Biochemist: The target is an alphaproteobacterial Lrp/AsnC family transcriptional regulator: MNGLQIDATDRQILDLLGEDARLSNRSLARALGLAEGTIRARIRRLTERGLLRFTAITDNRQHGSPLLGFIRIQAEMRMVRDVGAQIVDIPEIRSLIVMLGRYNLLAIGLFADQQQFTDIAAGQIAVMPGILSFQTSIVTQSLKYNERMAKLGR

The starting binder is a nanobody, numbered sequentially along its chain: DVQLVESGGGLVQPGGSLRLSCAASGFTFSTYTMGWFRQAPGKEREFIGAIYNNPKYTYYADSEQGRFTISRDNSKNTLYLQMNSLRPEDTAVYYCAKTEGEFENSREPEGYDYWGQGTLVTVSS

The two are predicted to dock like this:
Amino acid sequence: MNGLQIDATDRQILDLLGEDARLSNRSLARALGLAEGTIRARIRRLTERGLLRFTAITDNRQHGSPLLGFIRIQAEMRMVRDVGAQIVDIPEIRSLIVMLGRYNLLAIGLFADQQQFTDIAAGQIAVMPGILSFQTSIVTQSLKYNERMAKLGR
Amino acid sequence: DVQLVESGGGLVQPGGSLRLSCAASGFTFSTYTMGWFRQAPGKEREFIGAIYNNPKYTYYADSEQGRFTISRDNSKNTLYLQMNSLRPEDTAVYYCAKTEGEFENSREPEGYDYWGQGTLVTVSS
């Protein structure tokens, strides 16, 4: 059973959406010189086959202006496991990564607004035993994003 | 031109209270974490505590015994340190400082990029 082949047009669509996931079917059709209906059908097929996936950021645009936030955390080495177990239970935190270096945890989350971001980072995370410091960043623009990170995970 | 100017230092008796102020200018005060440090003669600079851009949240050095309270008035661009039950060991130059990034938690001097010149607090009979 061979159902996961992609062609040159599929690759072009994936490449353009990899650069800007907000491109409409109409914009893609214009860029590639194809009919909008053709683009729509290919996107549906790619999505159904798991080859294309839109992020929660794209989906959440309809419900307001969500914040994608990064929290670089310096935790005591002996507490990293315990701190990590508590952080992963926070619903707004979508990814938690152990890293080498001074900031040995990276939390990535989607937040409704600045107030929620502060309440979680300062009010919940920073008060956990073993937290020494943190730095935050809020995404203002995504120039490239690949949720699966398939190319990096080989 | 980031400027931080501490004031309110002076001589106070043991057990007394003192409120320090830090007037800020040259940056968007309301978006940065602000901290207080002190340096006693012959000692290294010591973290006291900090307050996030949201004044609801503060944090203090692990050694702090609840005698000091940090607050801020974002409408006046002013940071405060209320010191109670002062002891001779609290004699030091007190500094306010601004974190490098807007929403950070740091307890080390290296996390702060601008500093005031300090105000002297002397606790003595």

Where does it sit?

Structural biologist: Its CDR2 lies against the target helix around T118 to G123, while CDR3 follows the target strand from S133 to T136. All structures and binding outcomes here are computed predictions, not assay measurements.

Biochemist: Binder Y57, in CDR2, rests on target T118, D119, A122 and G123 and hydrogen-bonds to D119. What consequence does Y57K have?

Structural biologist: Predicted binding becomes far weaker, with no reliable pose. Lysine's charge, though opposite to D119's, apparently cannot make up for the ring.

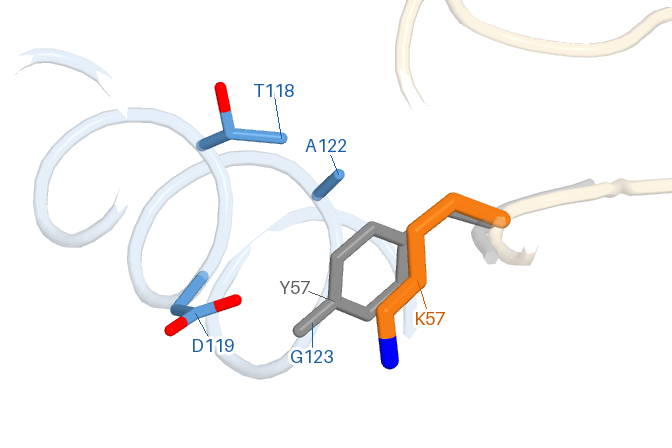
Y57K laid onto the earlier pose, with the old side chain gray, the new one orange, and target T118, D119, A122 and G123 blue. These views use one predicted model apiece and draw its polar contacts as dashes; only those that persist from model to model count as bonds in the text.

Biochemist: Binder F103, in CDR3, touches target F117, T118, A121, A122, F134 and T136, and its backbone bonds to T136. Is F103Y bad news?

Structural biologist: No, the prediction is good news, and this becomes the working design. The pose shifts: Y103 loses that packing but adds a backbone-to-backbone bond with T136. Binder N105 leaves target S133, while binder Y52 reaches T118 and binder Y59 engages target A122 and A126. The benefit may come from this reseating.

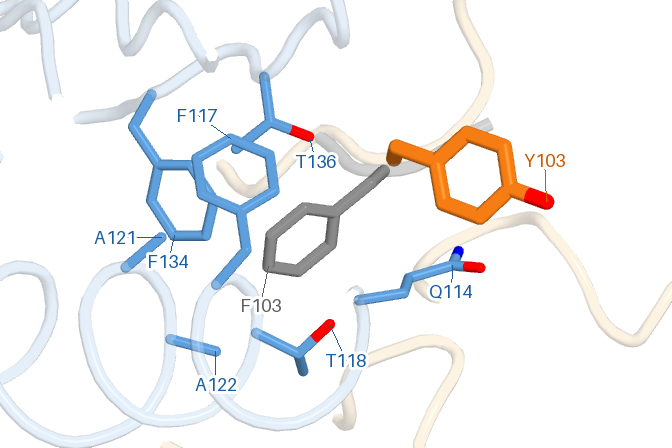
F103Y beside target F117, T118, A122, F134 and T136.

Biochemist: Binder R107, in CDR3, hydrogen-bonds to the target backbone at I131 and pairs backbones with L132. What's R107V likely to do?

Structural biologist: Greatly diminish predicted binding. No convincing pose emerges, perhaps because valine lacks arginine's reach and hydrogen-bond donors.

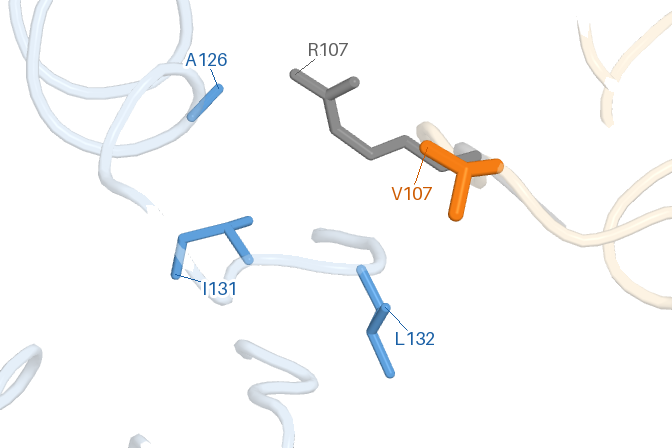
R107V laid onto the earlier pose, by target A126, I131 and L132.

Biochemist: Binder Y57 still lies on the target helix. How would you describe the impact of Y57N?

Structural biologist: Strongly negative in the prediction, with no dependable placement. Asparagine is probably too small and polar to cover that surface.

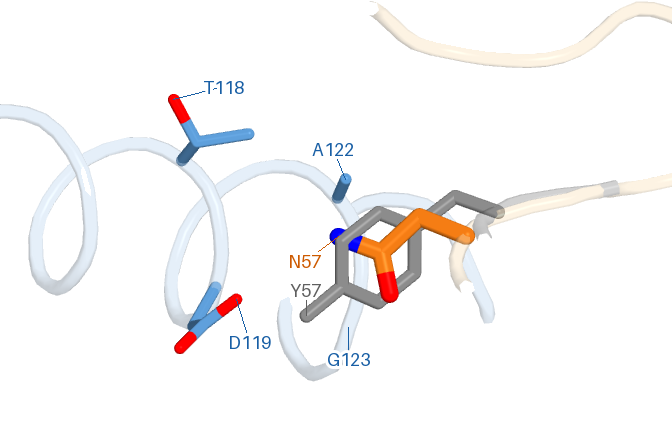
Y57N with target T118, D119, A122 and G123.

Biochemist: Does Y57H, at the same helix contact, make this a weaker binder?

Structural biologist: Yes, far weaker as modelled, and the pose is uncertain. A smaller, more polar ring seems insufficient.

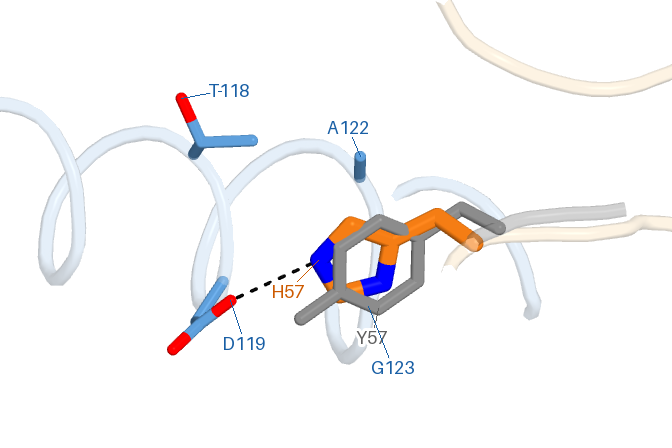
Y57H with target T118, D119, A122 and G123.

Biochemist: Binder Y59, in CDR2, bonds to target A122's backbone and leans on A126 and V127. What follows from Y59R?

Structural biologist: Computed binding becomes much weaker, without a trustworthy pose. Charged arginine probably suits that nonpolar patch poorly.

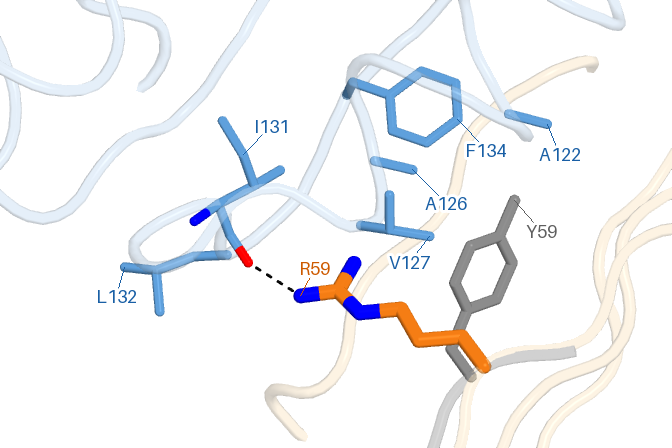
Y59R near target A122, A126 and V127.

Biochemist: Binder N54, in CDR2, only grazes target Q115 and T118. Is N54D bad news?

Structural biologist: No, predicted binding improves, and the working design takes it on. D54 hydrogen-bonds to Q115 and rests against T118, while binder K56 gains a salt bridge with target D119. These gains seem to outweigh D54's closeness to the like charge of D119.

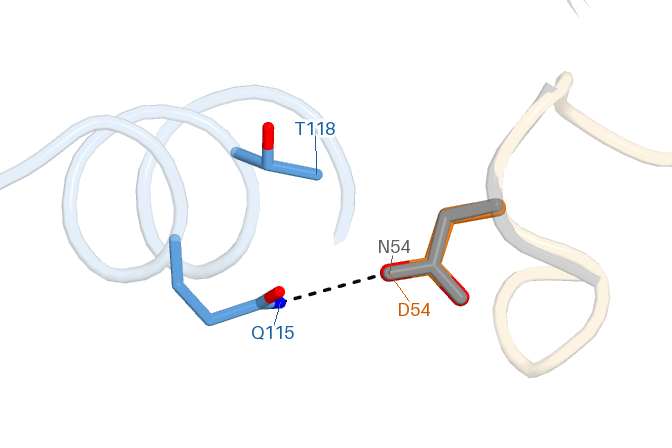
N54D beside target Q115 and T118.

Biochemist: Binder E108, in CDR3, lies against target L132. What's E108W likely to do?

Structural biologist: Diminish binding, by the prediction. Tryptophan merely brushes target Q74 and L132, so its bulk may fit poorly. New hydrogen bonds from binder Y52 and E104 to target T136 and Y103, respectively, do not compensate.

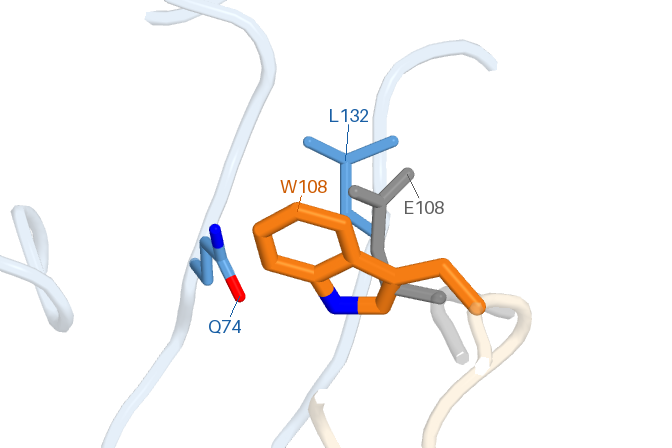
E108W beside target Q74 and L132.

Biochemist: With D54 present, binder Y57 keeps its helix contacts. What is the impact of Y57K now?

Structural biologist: Very negative, as computed, again without a credible pose. The ring still appears necessary.

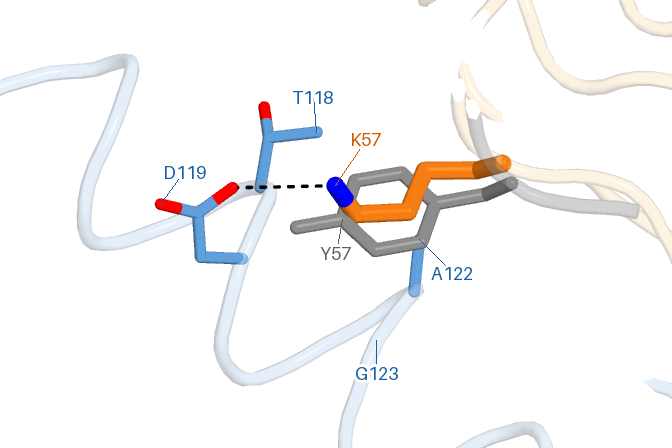
Y57K with target T118, D119, A122 and G123.

Biochemist: Binder S106, in CDR3, skims target L132 and S133. Does S106T weaken binding?

Structural biologist: No, predicted binding is about unchanged, so serine stays. Threonine touches and hydrogen-bonds to S133, and binder E102 and E104 gain bonds. Binder E108 loses L132, however, possibly offsetting them.

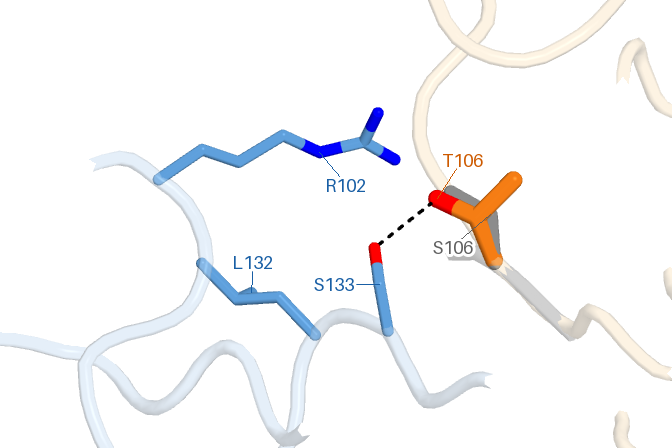
S106T near target R102, L132 and S133.

Biochemist: Binder Y52, in CDR2, nestles against target T118, A122 and F134. What consequence does Y52Q have?

Structural biologist: Modelled binding becomes far weaker. Glutamine keeps only A122, and binder Y59 loses its hold on the helix, suggesting that Y52's ring also steadies neighboring contacts.

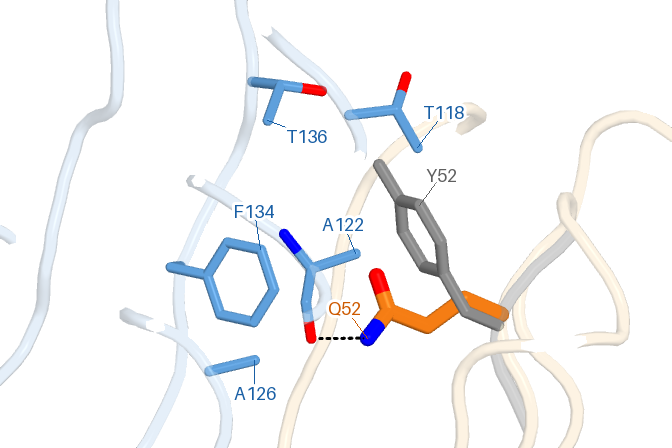
Y52Q among target T118, A122, A126, F134 and T136.

Biochemist: Binder E104, in CDR3, contacts target Q135. Is E104Y bad news?

Structural biologist: Neither good nor bad in the prediction, so it isn't kept. Tyrosine hydrogen-bonds to the target's R102 and Y103 and spreads over target S133 to Q135. The contacts don't explain why this brings no gain.

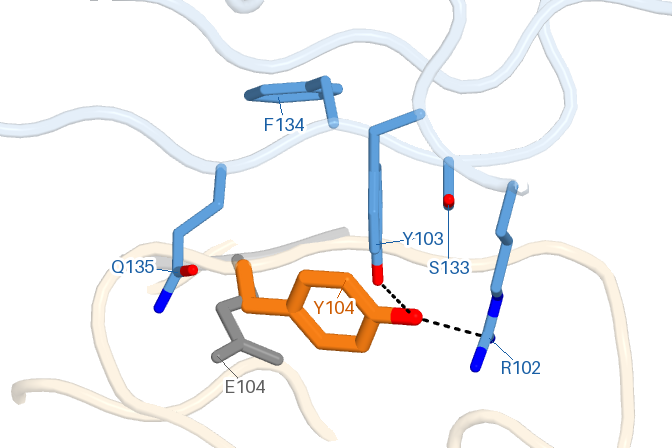
E104Y with target R102, Y103, S133, F134 and Q135.

Biochemist: Binder Y57 covers the helix and bonds to target D119. What's Y57R likely to do?

Structural biologist: Sharply diminish expected binding. This mutant cannot be placed reliably; like lysine, arginine seems a poor stand-in for the ring.

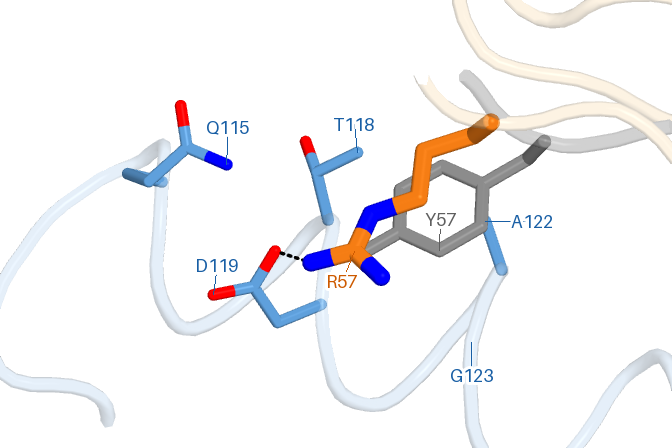
Y57R with target Q115, T118, D119, A122 and G123.

Biochemist: How would you describe the impact of Y57F on that same contact?

Structural biologist: Negligible for predicted binding, and tyrosine stays. Phenylalanine retains the helix packing without the bond to target D119. Given the other replacements here, the hydrophobic six-membered ring appears to matter more than the hydroxyl.

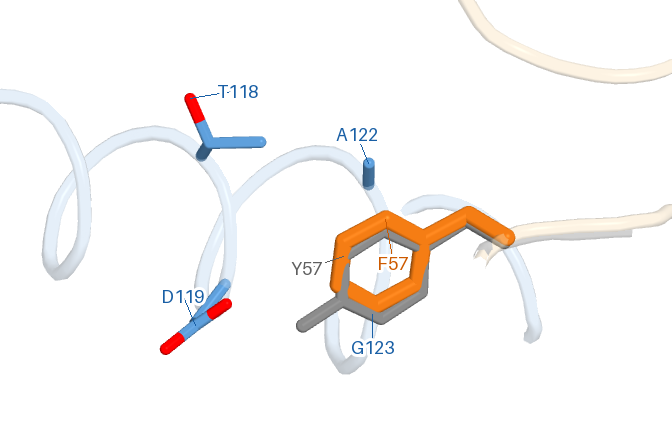
Y57F with target T118, D119, A122 and G123.

Biochemist: Binder S106 still lightly touches target L132 and S133. Does S106Y make a weaker binder?

Structural biologist: Yes, weaker as computed. Tyrosine finds no stable contact. Binder E102 gains target T136, but binder Y103 loses its backbone pairing there, and binder Y59 leaves target A126 and V127. The bulk may unsettle both loops.

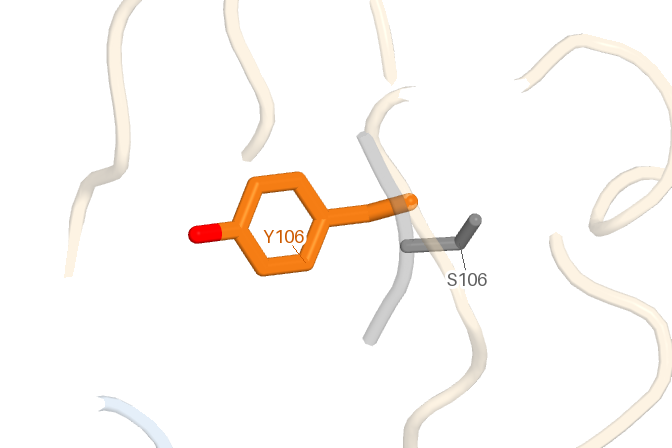
S106Y with the old binder laid onto the new pose and no target residue near enough to draw.

Biochemist: Binder Y103 holds target T136 through its own backbone. What consequence does Y103S have?

Structural biologist: Predicted binding becomes weaker. Those bonds persist, so the contacts don't explain it; the ring may help shape the loop.

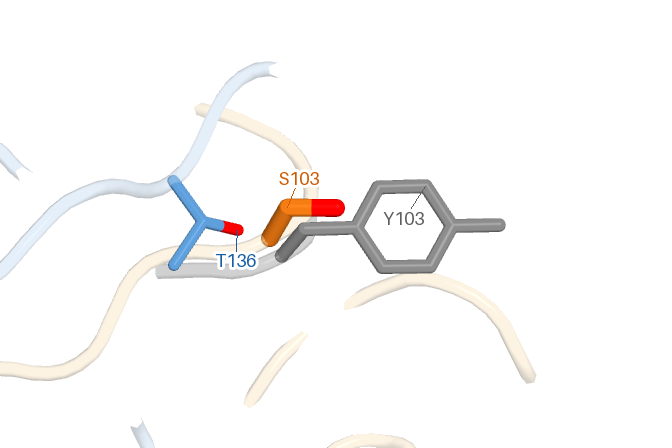
Y103S beside target T136.

Biochemist: Binder N105, in CDR3, touches target F134 and pairs backbones with it. Is N105F bad news?

Structural biologist: No, it is predicted to help, and joins the working design. Phenylalanine keeps those contacts and reaches target A126, plausibly bridging nonpolar surfaces of strand and helix. Binder R107 gains a hydrogen bond to A126's backbone, and binder E108 to target Q74.

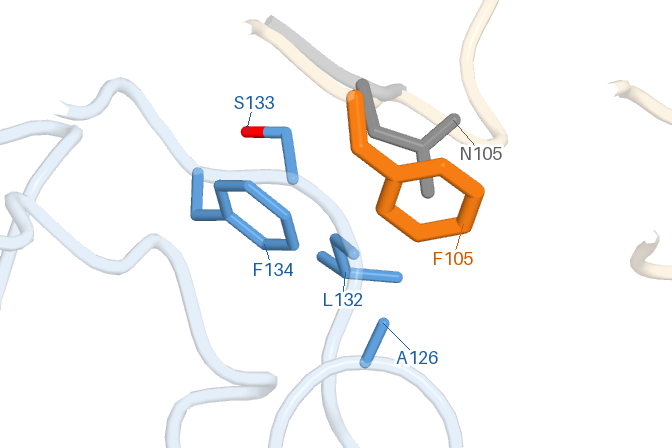
N105F among target A126, L132, S133 and F134.

Biochemist: Binder E108 now bonds to target Q74 and rests on L132. What's E108R likely to do?

Structural biologist: Little to predicted binding, so glutamate stays. Arginine keeps L132 but loses the Q74 bond, which therefore seems dispensable.

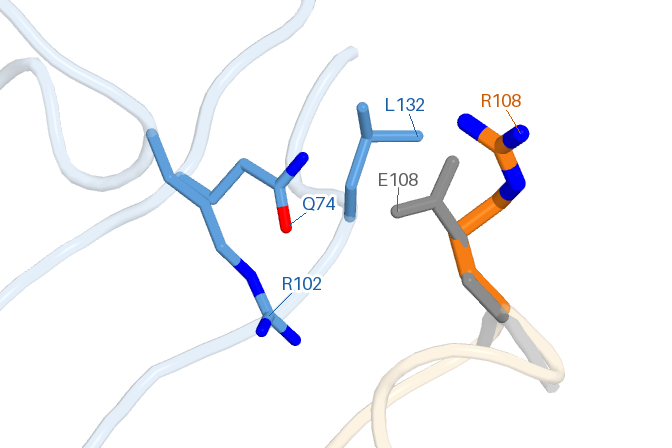
E108R near target Q74, R102 and L132.

Biochemist: Which mutant ranks best overall?

Structural biologist: The one combining N54D, F103Y and N105F, predicted to bind far better than the start, with a confidently modelled interface: DVQLVESGGGLVQPGGSLRLSCAASGFTFSTYTMGWFRQAPGKEREFIGAIYNDPKYTYYADSEQGRFTISRDNSKNTLYLQMNSLRPEDTAVYYCAKTEGEYEFSREPEGYDYWGQGTLVTVSS

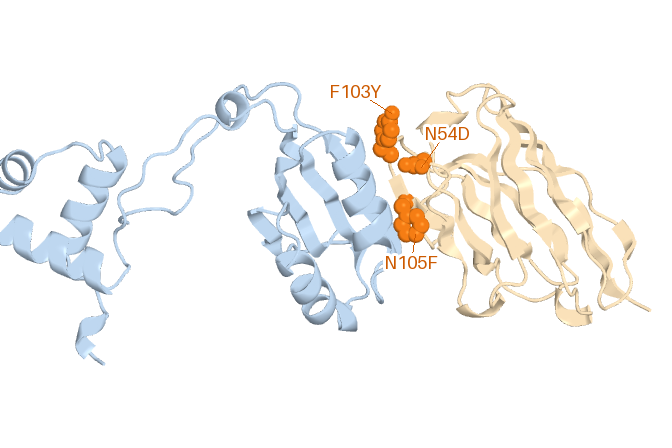
The whole final complex, with the target pale blue, the binder pale orange and side chains that differ from the start as orange spheres.

Biochemist: What does this target want from a binder?

Structural biologist: Against its helix, the predictions favor an aromatic CDR2: tyrosines at binder positions 52 and 59, and tyrosine or phenylalanine at 57. Beside them, aspartate at 54 is favored, accompanied by a salt bridge from binder K56.

Along the target strand, they favor CDR3 backbone pairing, with tyrosine at 103, phenylalanine at 105 reaching toward the helix, and arginine at 107 bonding to the target's backbone. Binder position 104 tolerates tyrosine, 106 threonine and 108 arginine, but extra contacts alone do not ensure a predicted gain.

The predictions argue against trading the CDR2 rings for polar or charged side chains, shrinking 103 to serine or 107 to valine, and putting bulky aromatics at 106 or 108.